Q: The target is a GreA-family transcription elongation factor from Oxalobacteraceae: MKNERYLTQNDAATLSRIAEHLLRMGEVEINAGEQLIDIISTSIILPVDVQRKGYVTLYSTVSYSPVDTEEVRKLTIVCPQDANPQLALISALTPIGLALIGRKALTTVEVALPSKRVEKLKILDVTPLDSTMGELALS

The starting nanobody, numbered sequentially, is: QVQLQESGGGLVQPGGSLRLSCAASGDISRFNLMGWYRQSPGKQRELVATIFVIANMKHVYSVKGRFTISRENAKNAWYLQMNSLKPEDTGVYYCHAFNIYRGSSWGQGTQVTVSS

Predicted complex (target, then binder):
Amino acid sequence: MKNERYLTQNDAATLSRIAEHLLRMGEVEINAGEQLIDIISTSIILPVDVQRKGYVTLYSTVSYSPVDTEEVRKLTIVCPQDANPQLALISALTPIGLALIGRKALTTVEVALPSKRVEKLKILDVTPLDSTMGELALS
Amino acid sequence: QVQLQESGGGLVQPGGSLRLSCAASGDISRFNLMGWYRQSPGKQRELVATIFVIANMKHVYSVKGRFTISRENAKNAWYLQMNSLKPEDTGVYYCHAFNIYRGSSWGQGTQVTVSS
Repeated sequence: MKNERYLTQNDAATLSRIAEHLLRMGEVEINAGEQLIDIISTSIILPVDVQRKGYVTLYSTVSYSPVDTEEVRKLTIVCPQDANPQLALISALTPIGLALIGRKALTTVEVALPSKRVEKLKILDVTPLDSTMGELALS
Repeated sequence: QVQLQESGGGLVQPGGSLRLSCAASGDISRFNLMGWYRQSPGKQRELVATIFVIANMKHVYSVKGRFTISRENAKNAWYLQMNSLKPEDTGVYYCHAFNIYRGSSWGQGTQVTVSS
């Protein structure tokens, strides 16, 4: 079975608003808007009573390792306006953000690189953050 | 579960027009996205047009200016008007709906063939 994506209801709503904005504004990022629509359209929506641990959600912290290495890396997936790569706050609209959003821990995902190469990453652990932490990140 | 049924596909000459219809078995005011995808032979499915309904505000997007999406809430239906059709528009067209609580619903597809 191929890796499916799982979105919380809040993330599905948030990603839909981001996609609408990208597509309405006609920005350079129109391809990312279309990719978000495809992700939303093919994702499974998590029931509200399911634990979010282990699913890559907005503002979750993802530990991962490139499949050819034992190096563990961490990042936090955020909305575009909160991105700060120096603090490992990575926009959901980046290639790695789009590859990770909605994926489960202990699965392998493929990230499209600018050179048309594909990099494989194994998701090791996912720690969600509550909405309070997300609000603080926006201030 | 909402059922979606496409109609209006068929054979048309280059430069011609078609209007696709998607009829939903339930109240479409509950959908956050309503749209159309297509799949040409040997290619991946691709977005054609979509309507966003966010905070009771409607926004529309179409990949091509020749194609226009619209809806009729009273009839639980939405439409794809395709003008100035070209052979590369040939494919199976699927209607799609998305609700943030229940996920996506897809139609079974309708064939559009643009050929002289």

A: All structures and outcomes here are computed predictions, not experimental measurements.

Q: Round one is F52P+F98H+S104T. Binder F52 rests on target A19, E20, L23 and I37, F98 on target A12, I40 and I45, and S104 hydrogen-bonds to the backbone of target S41. What happens?

A: It ranks far worse than the start, with no reliable binding arrangement. Lost phenylalanine packing is a plausible cause, though the substitutions cannot be separated.

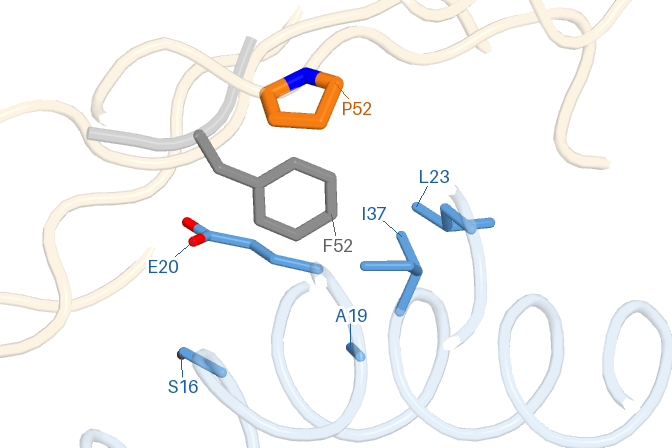
F52P near target E20, L23 and I37, with the old side chain gray, the new orange and target residues blue. In every panel, a dashed line is a polar contact in that particular model; the discussion ignores those that don't recur across predictions.

Q: What about F98M+Y101H+S104T? Besides the two positions already described, it changes Y101, which lies against target Q9.

A: This is predicted to be very damaging. The complex is too uncertain to show why.

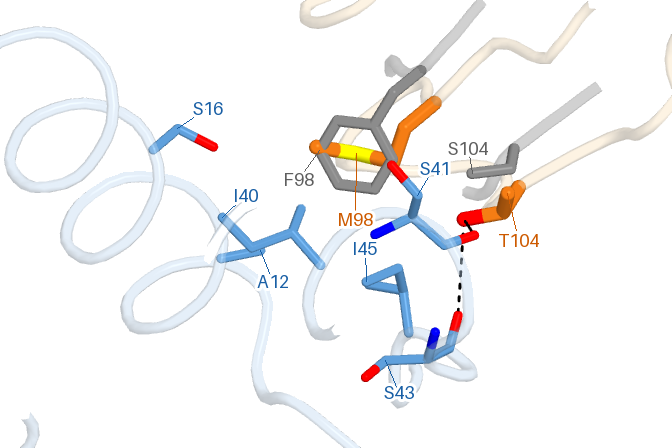
F98M+S104T near target A12, I40 and S41.

Q: And F52L alone, on the patch around target L23 and I37?

A: It ranks worse. Leucine keeps target E20, L23 and I37 but misses A19. The broad aromatic ring probably covers this helical surface better.

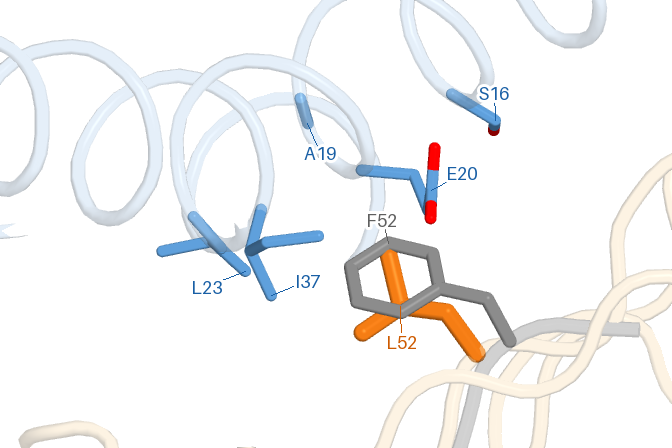
F52L near target A19, E20, L23 and I37.

Q: In I54T+I100T+Y101N, I54 starts against target R17 and E20, I100 against target A12 and A13, and Y101 against target Q9. The result?

A: The set is expected to enhance affinity and becomes the working design. T54 has no stable contact, T100 keeps both alanines, and N101 touches target Q9 while adding a hydrogen bond from its own backbone. That bond may help, but no substitution is isolated.

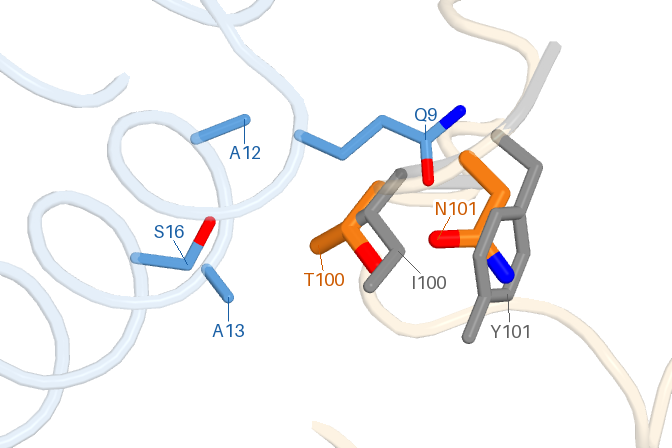
I100T+Y101N near target Q9, A12 and A13.

Q: How does T54A+F98D+N101Y fare? T54 is free, F98 meets target A12, I40 and I45, and N101 bonds to target Q9.

A: It ranks far worse and cannot be placed reliably. Burying a charged aspartate in that nonpolar patch is probably costly.

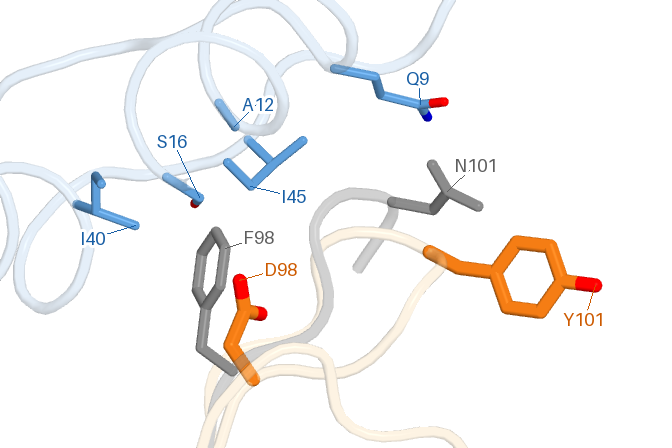
F98D+N101Y overlaid on the earlier pose, near target Q9, A12 and I40.

Q: L33M+F98Y+N101R changes two of the same contacts, plus L33, which grazes target I40. What follows?

A: Affinity is expected to fall. M33 skims target I37 and I40, Y98 retains only target I40, and R101 touches target Q9 without the hydrogen bond. Tyrosine's hydroxyl may fit the nonpolar site poorly.

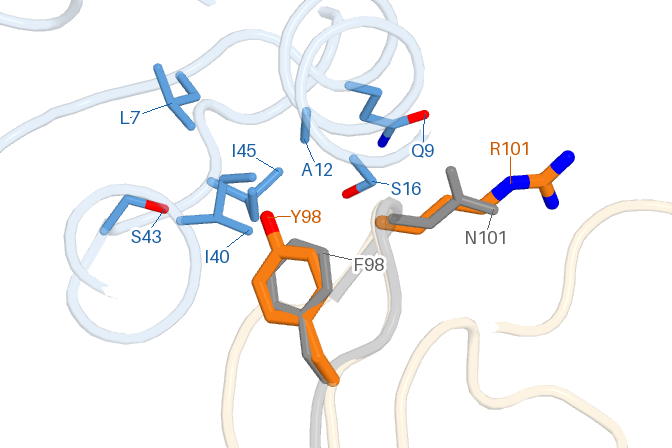
F98Y+N101R near target Q9, I40 and I45.

Q: What of F52L+N101F+S104A, involving the ring on target L23 and the bonds to target Q9 and S41?

A: It is predicted to be very damaging. L52 keeps the ring's partners, but both hydrogen bonds vanish, and binder W106 leaves target S41. These losses may compound the cost of leucine.

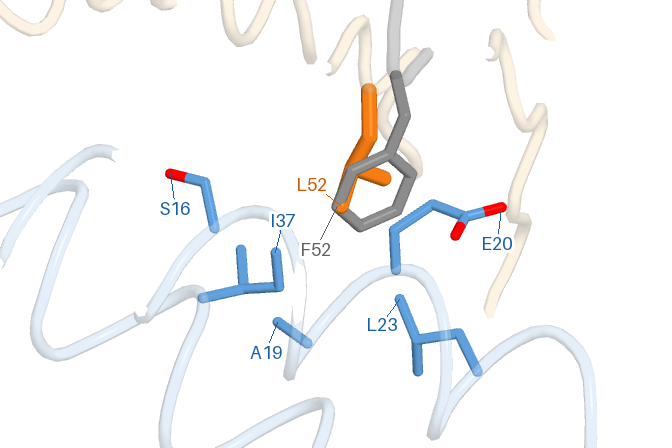
F52L near target A19, E20, L23 and I37.

Q: In L33I+H59L+S104E, L33 brushes target I40, H59 leans on target E20 and R24, and S104 bonds to target S41. How does it rank?

A: Far worse, with no dependable structure. Leucine may suit those charged neighbours poorly, and glutamate cannot donate a hydrogen bond as serine can.

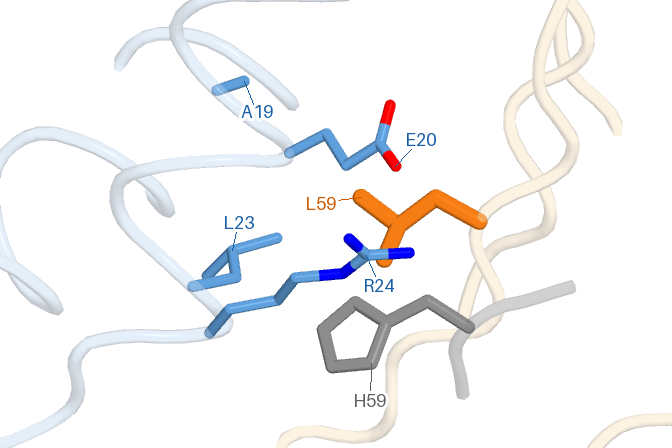
H59L near target E20, L23 and R24.

Q: And L33M+T50L+F52R? L33 grazes target I40, T50 has no regular partner, and F52 covers target L23 and I37.

A: It is expected to reduce affinity sharply. The placement is uncertain, but arginine's charge seems a poor match for that hydrophobic pair.

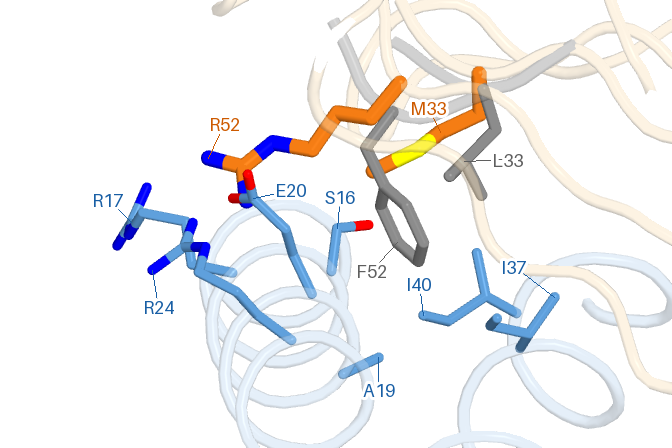
F52R+L33M overlaid on the earlier pose, near target E20, I37 and I40.

Q: What does N101L do by itself, where asparagine contacts and bonds to target Q9?

A: It ranks worse. Leucine still touches target Q9, but the hydrogen bond is gone. Since that bond uses the binder's backbone, asparagine may help by shaping the CDR3 loop.

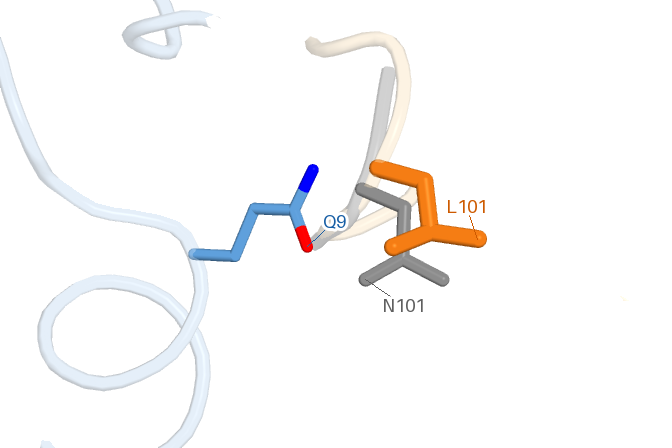
N101L beside target Q9.

Q: In T54G+T100V+G103I, T54 is free, T100 sits on target A12 and A13, and G103 just reaches target I45. The prediction?

A: Very damaging, leaving no credible pose. Adding or removing glycine could alter loop shape, but there are no contacts to confirm it.

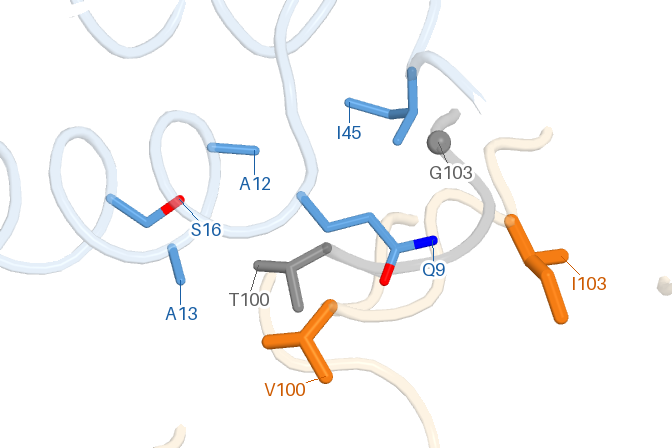
T100V+G103I overlaid on the earlier pose, near target A12, A13 and I45.

Q: How about S104N, at the bond to the backbone of target S41?

A: It is predicted to be tolerated, ranking about level, so serine stays. Asparagine bonds to the backbone of target I40, S41 and S43, and binder W106 gains a bond to target S41. Binder T100 loses target A12, perhaps offsetting those gains.

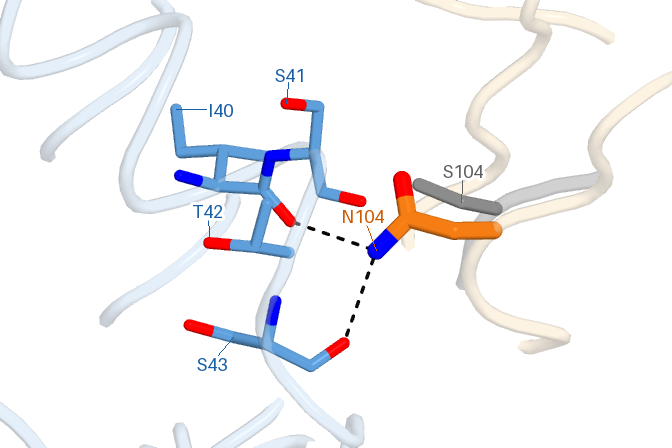
S104N near target I40, S41 and S43.

Q: F52S+N101D+G103A alters the ring on target L23, the bond to target Q9 and the glancing contact with target I45. What happens?

A: It ranks far worse, without a trustworthy complex. Serine is probably too small and polar to replace the ring, though the other substitutions may contribute.

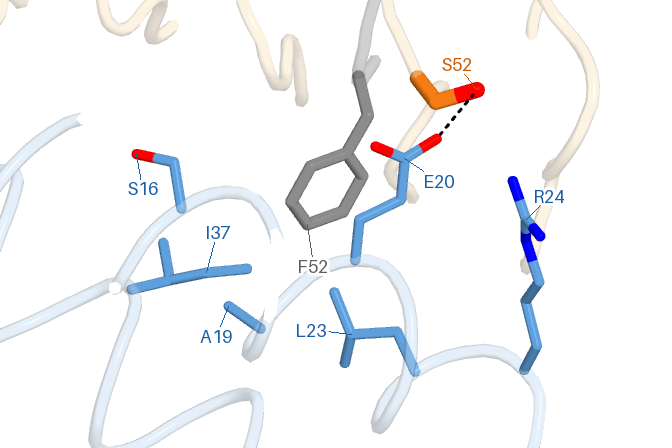
F52S near target E20, L23 and I37.

Q: In L33F+V53D+N56R, L33 only brushes target I40, while V53 and N56 lack lasting contacts. How does it fare?

A: It is predicted to be advantageous, and all three join the working design. F33 settles against target I37 and I40, while D53 and R56 have no steady partners. Better hydrophobic filling may explain the gain, even as binder F52 loses target A19, but L33F is not tested alone.

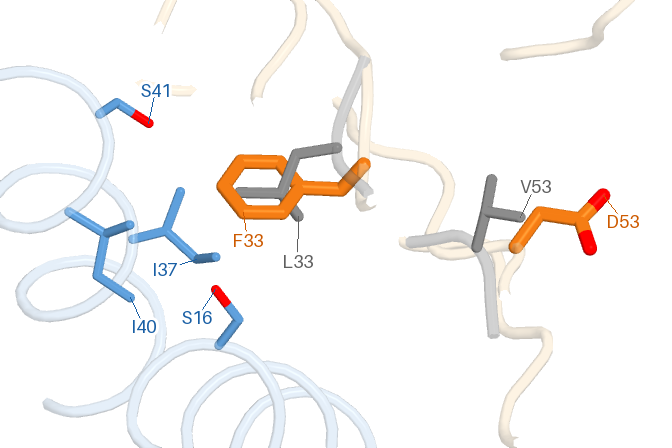
L33F+V53D with target S16, I37 and I40.

Q: And K58H, where the lysine makes no consistent contact?

A: It ranks better and is carried forward. Histidine lies against target L23 and E34 and hydrogen-bonds to E34, probably suiting this boundary between nonpolar and acidic surface. Its neighbours adjust: binder T54 bonds to target E20, while binder H59 leaves target E20 and R24.

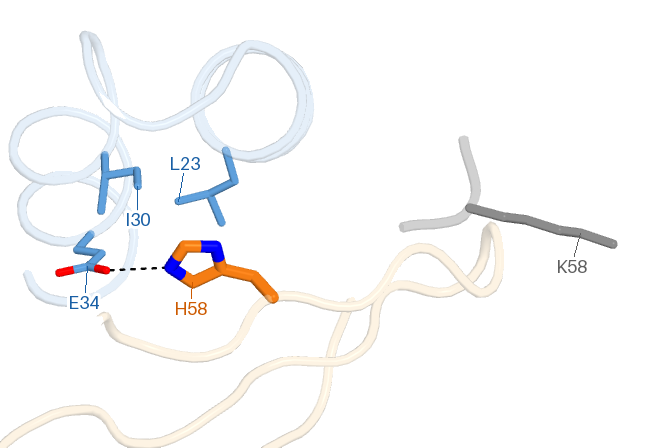
K58H near target L23, I30 and E34, with the old binder overlaid on the new pose.

Q: What about D53G+F98G+N101R? D53 now forms a salt bridge with target R17, close to the like-charged E20. F98 covers target A12, I40 and I45, and N101 simply touches target Q9.

A: It is expected to reduce affinity greatly, and no reliable pose emerges. Removing both the ring and the salt bridge is a likely cause.

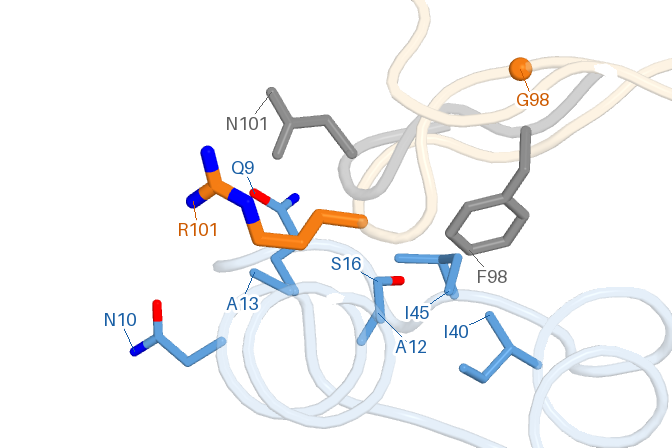
F98G+N101R overlaid on the earlier pose, near target Q9, A12 and I40.

Q: And H58V, replacing the histidine on target L23 and E34?

A: It ranks worse. Valine keeps target L23 but loses E34, suggesting that histidine's polar contact matters.

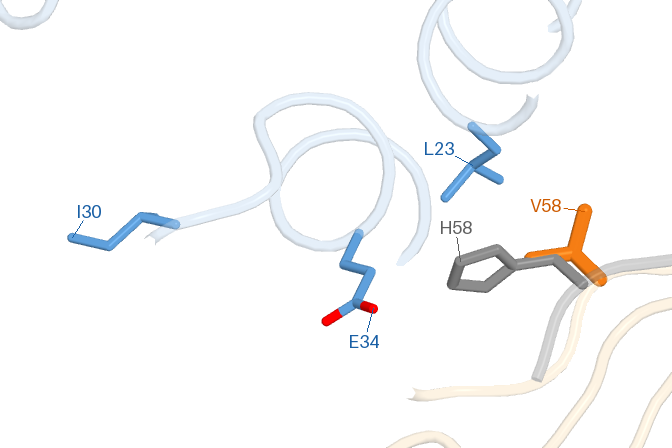
H58V near target L23, I30 and E34.

Q: Which design ranks best overall?

A: The one carrying L33F+V53D+I54T+N56R+K58H+I100T+Y101N ranks far better than the start, with a confidently modelled interface: QVQLQESGGGLVQPGGSLRLSCAASGDISRFNFMGWYRQSPGKQRELVATIFDTARMHHVYSVKGRFTISRENAKNAWYLQMNSLKPEDTGVYYCHAFNTNRGSSWGQGTQVTVSS

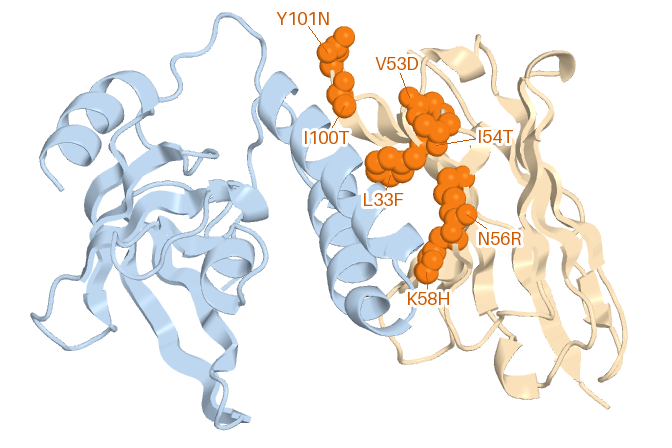
The final complex, with the target pale blue, the binder pale orange and the changed side chains as orange spheres.

Q: What does this target want from a binder?

A: The predictions favor aromatic packing on its helices: F52 on target L23 and I37, F98 on target A12, I40 and I45, and F33 on target I37 and I40. Of these, only position 52 is tested alone.

Around that core, they favor compact polar side chains: H58 bonding to target E34, T54 to target E20, N101 beside target Q9, and serine or asparagine at 104 for the backbone of target S41. T100 covers target A12 and A13, while the unchanged Y37 and H96 bond to target S41.

They disfavor aliphatic replacements such as F52L, H58V and N101L, and every combination tried that puts a small or charged residue at binder position 52 or 98.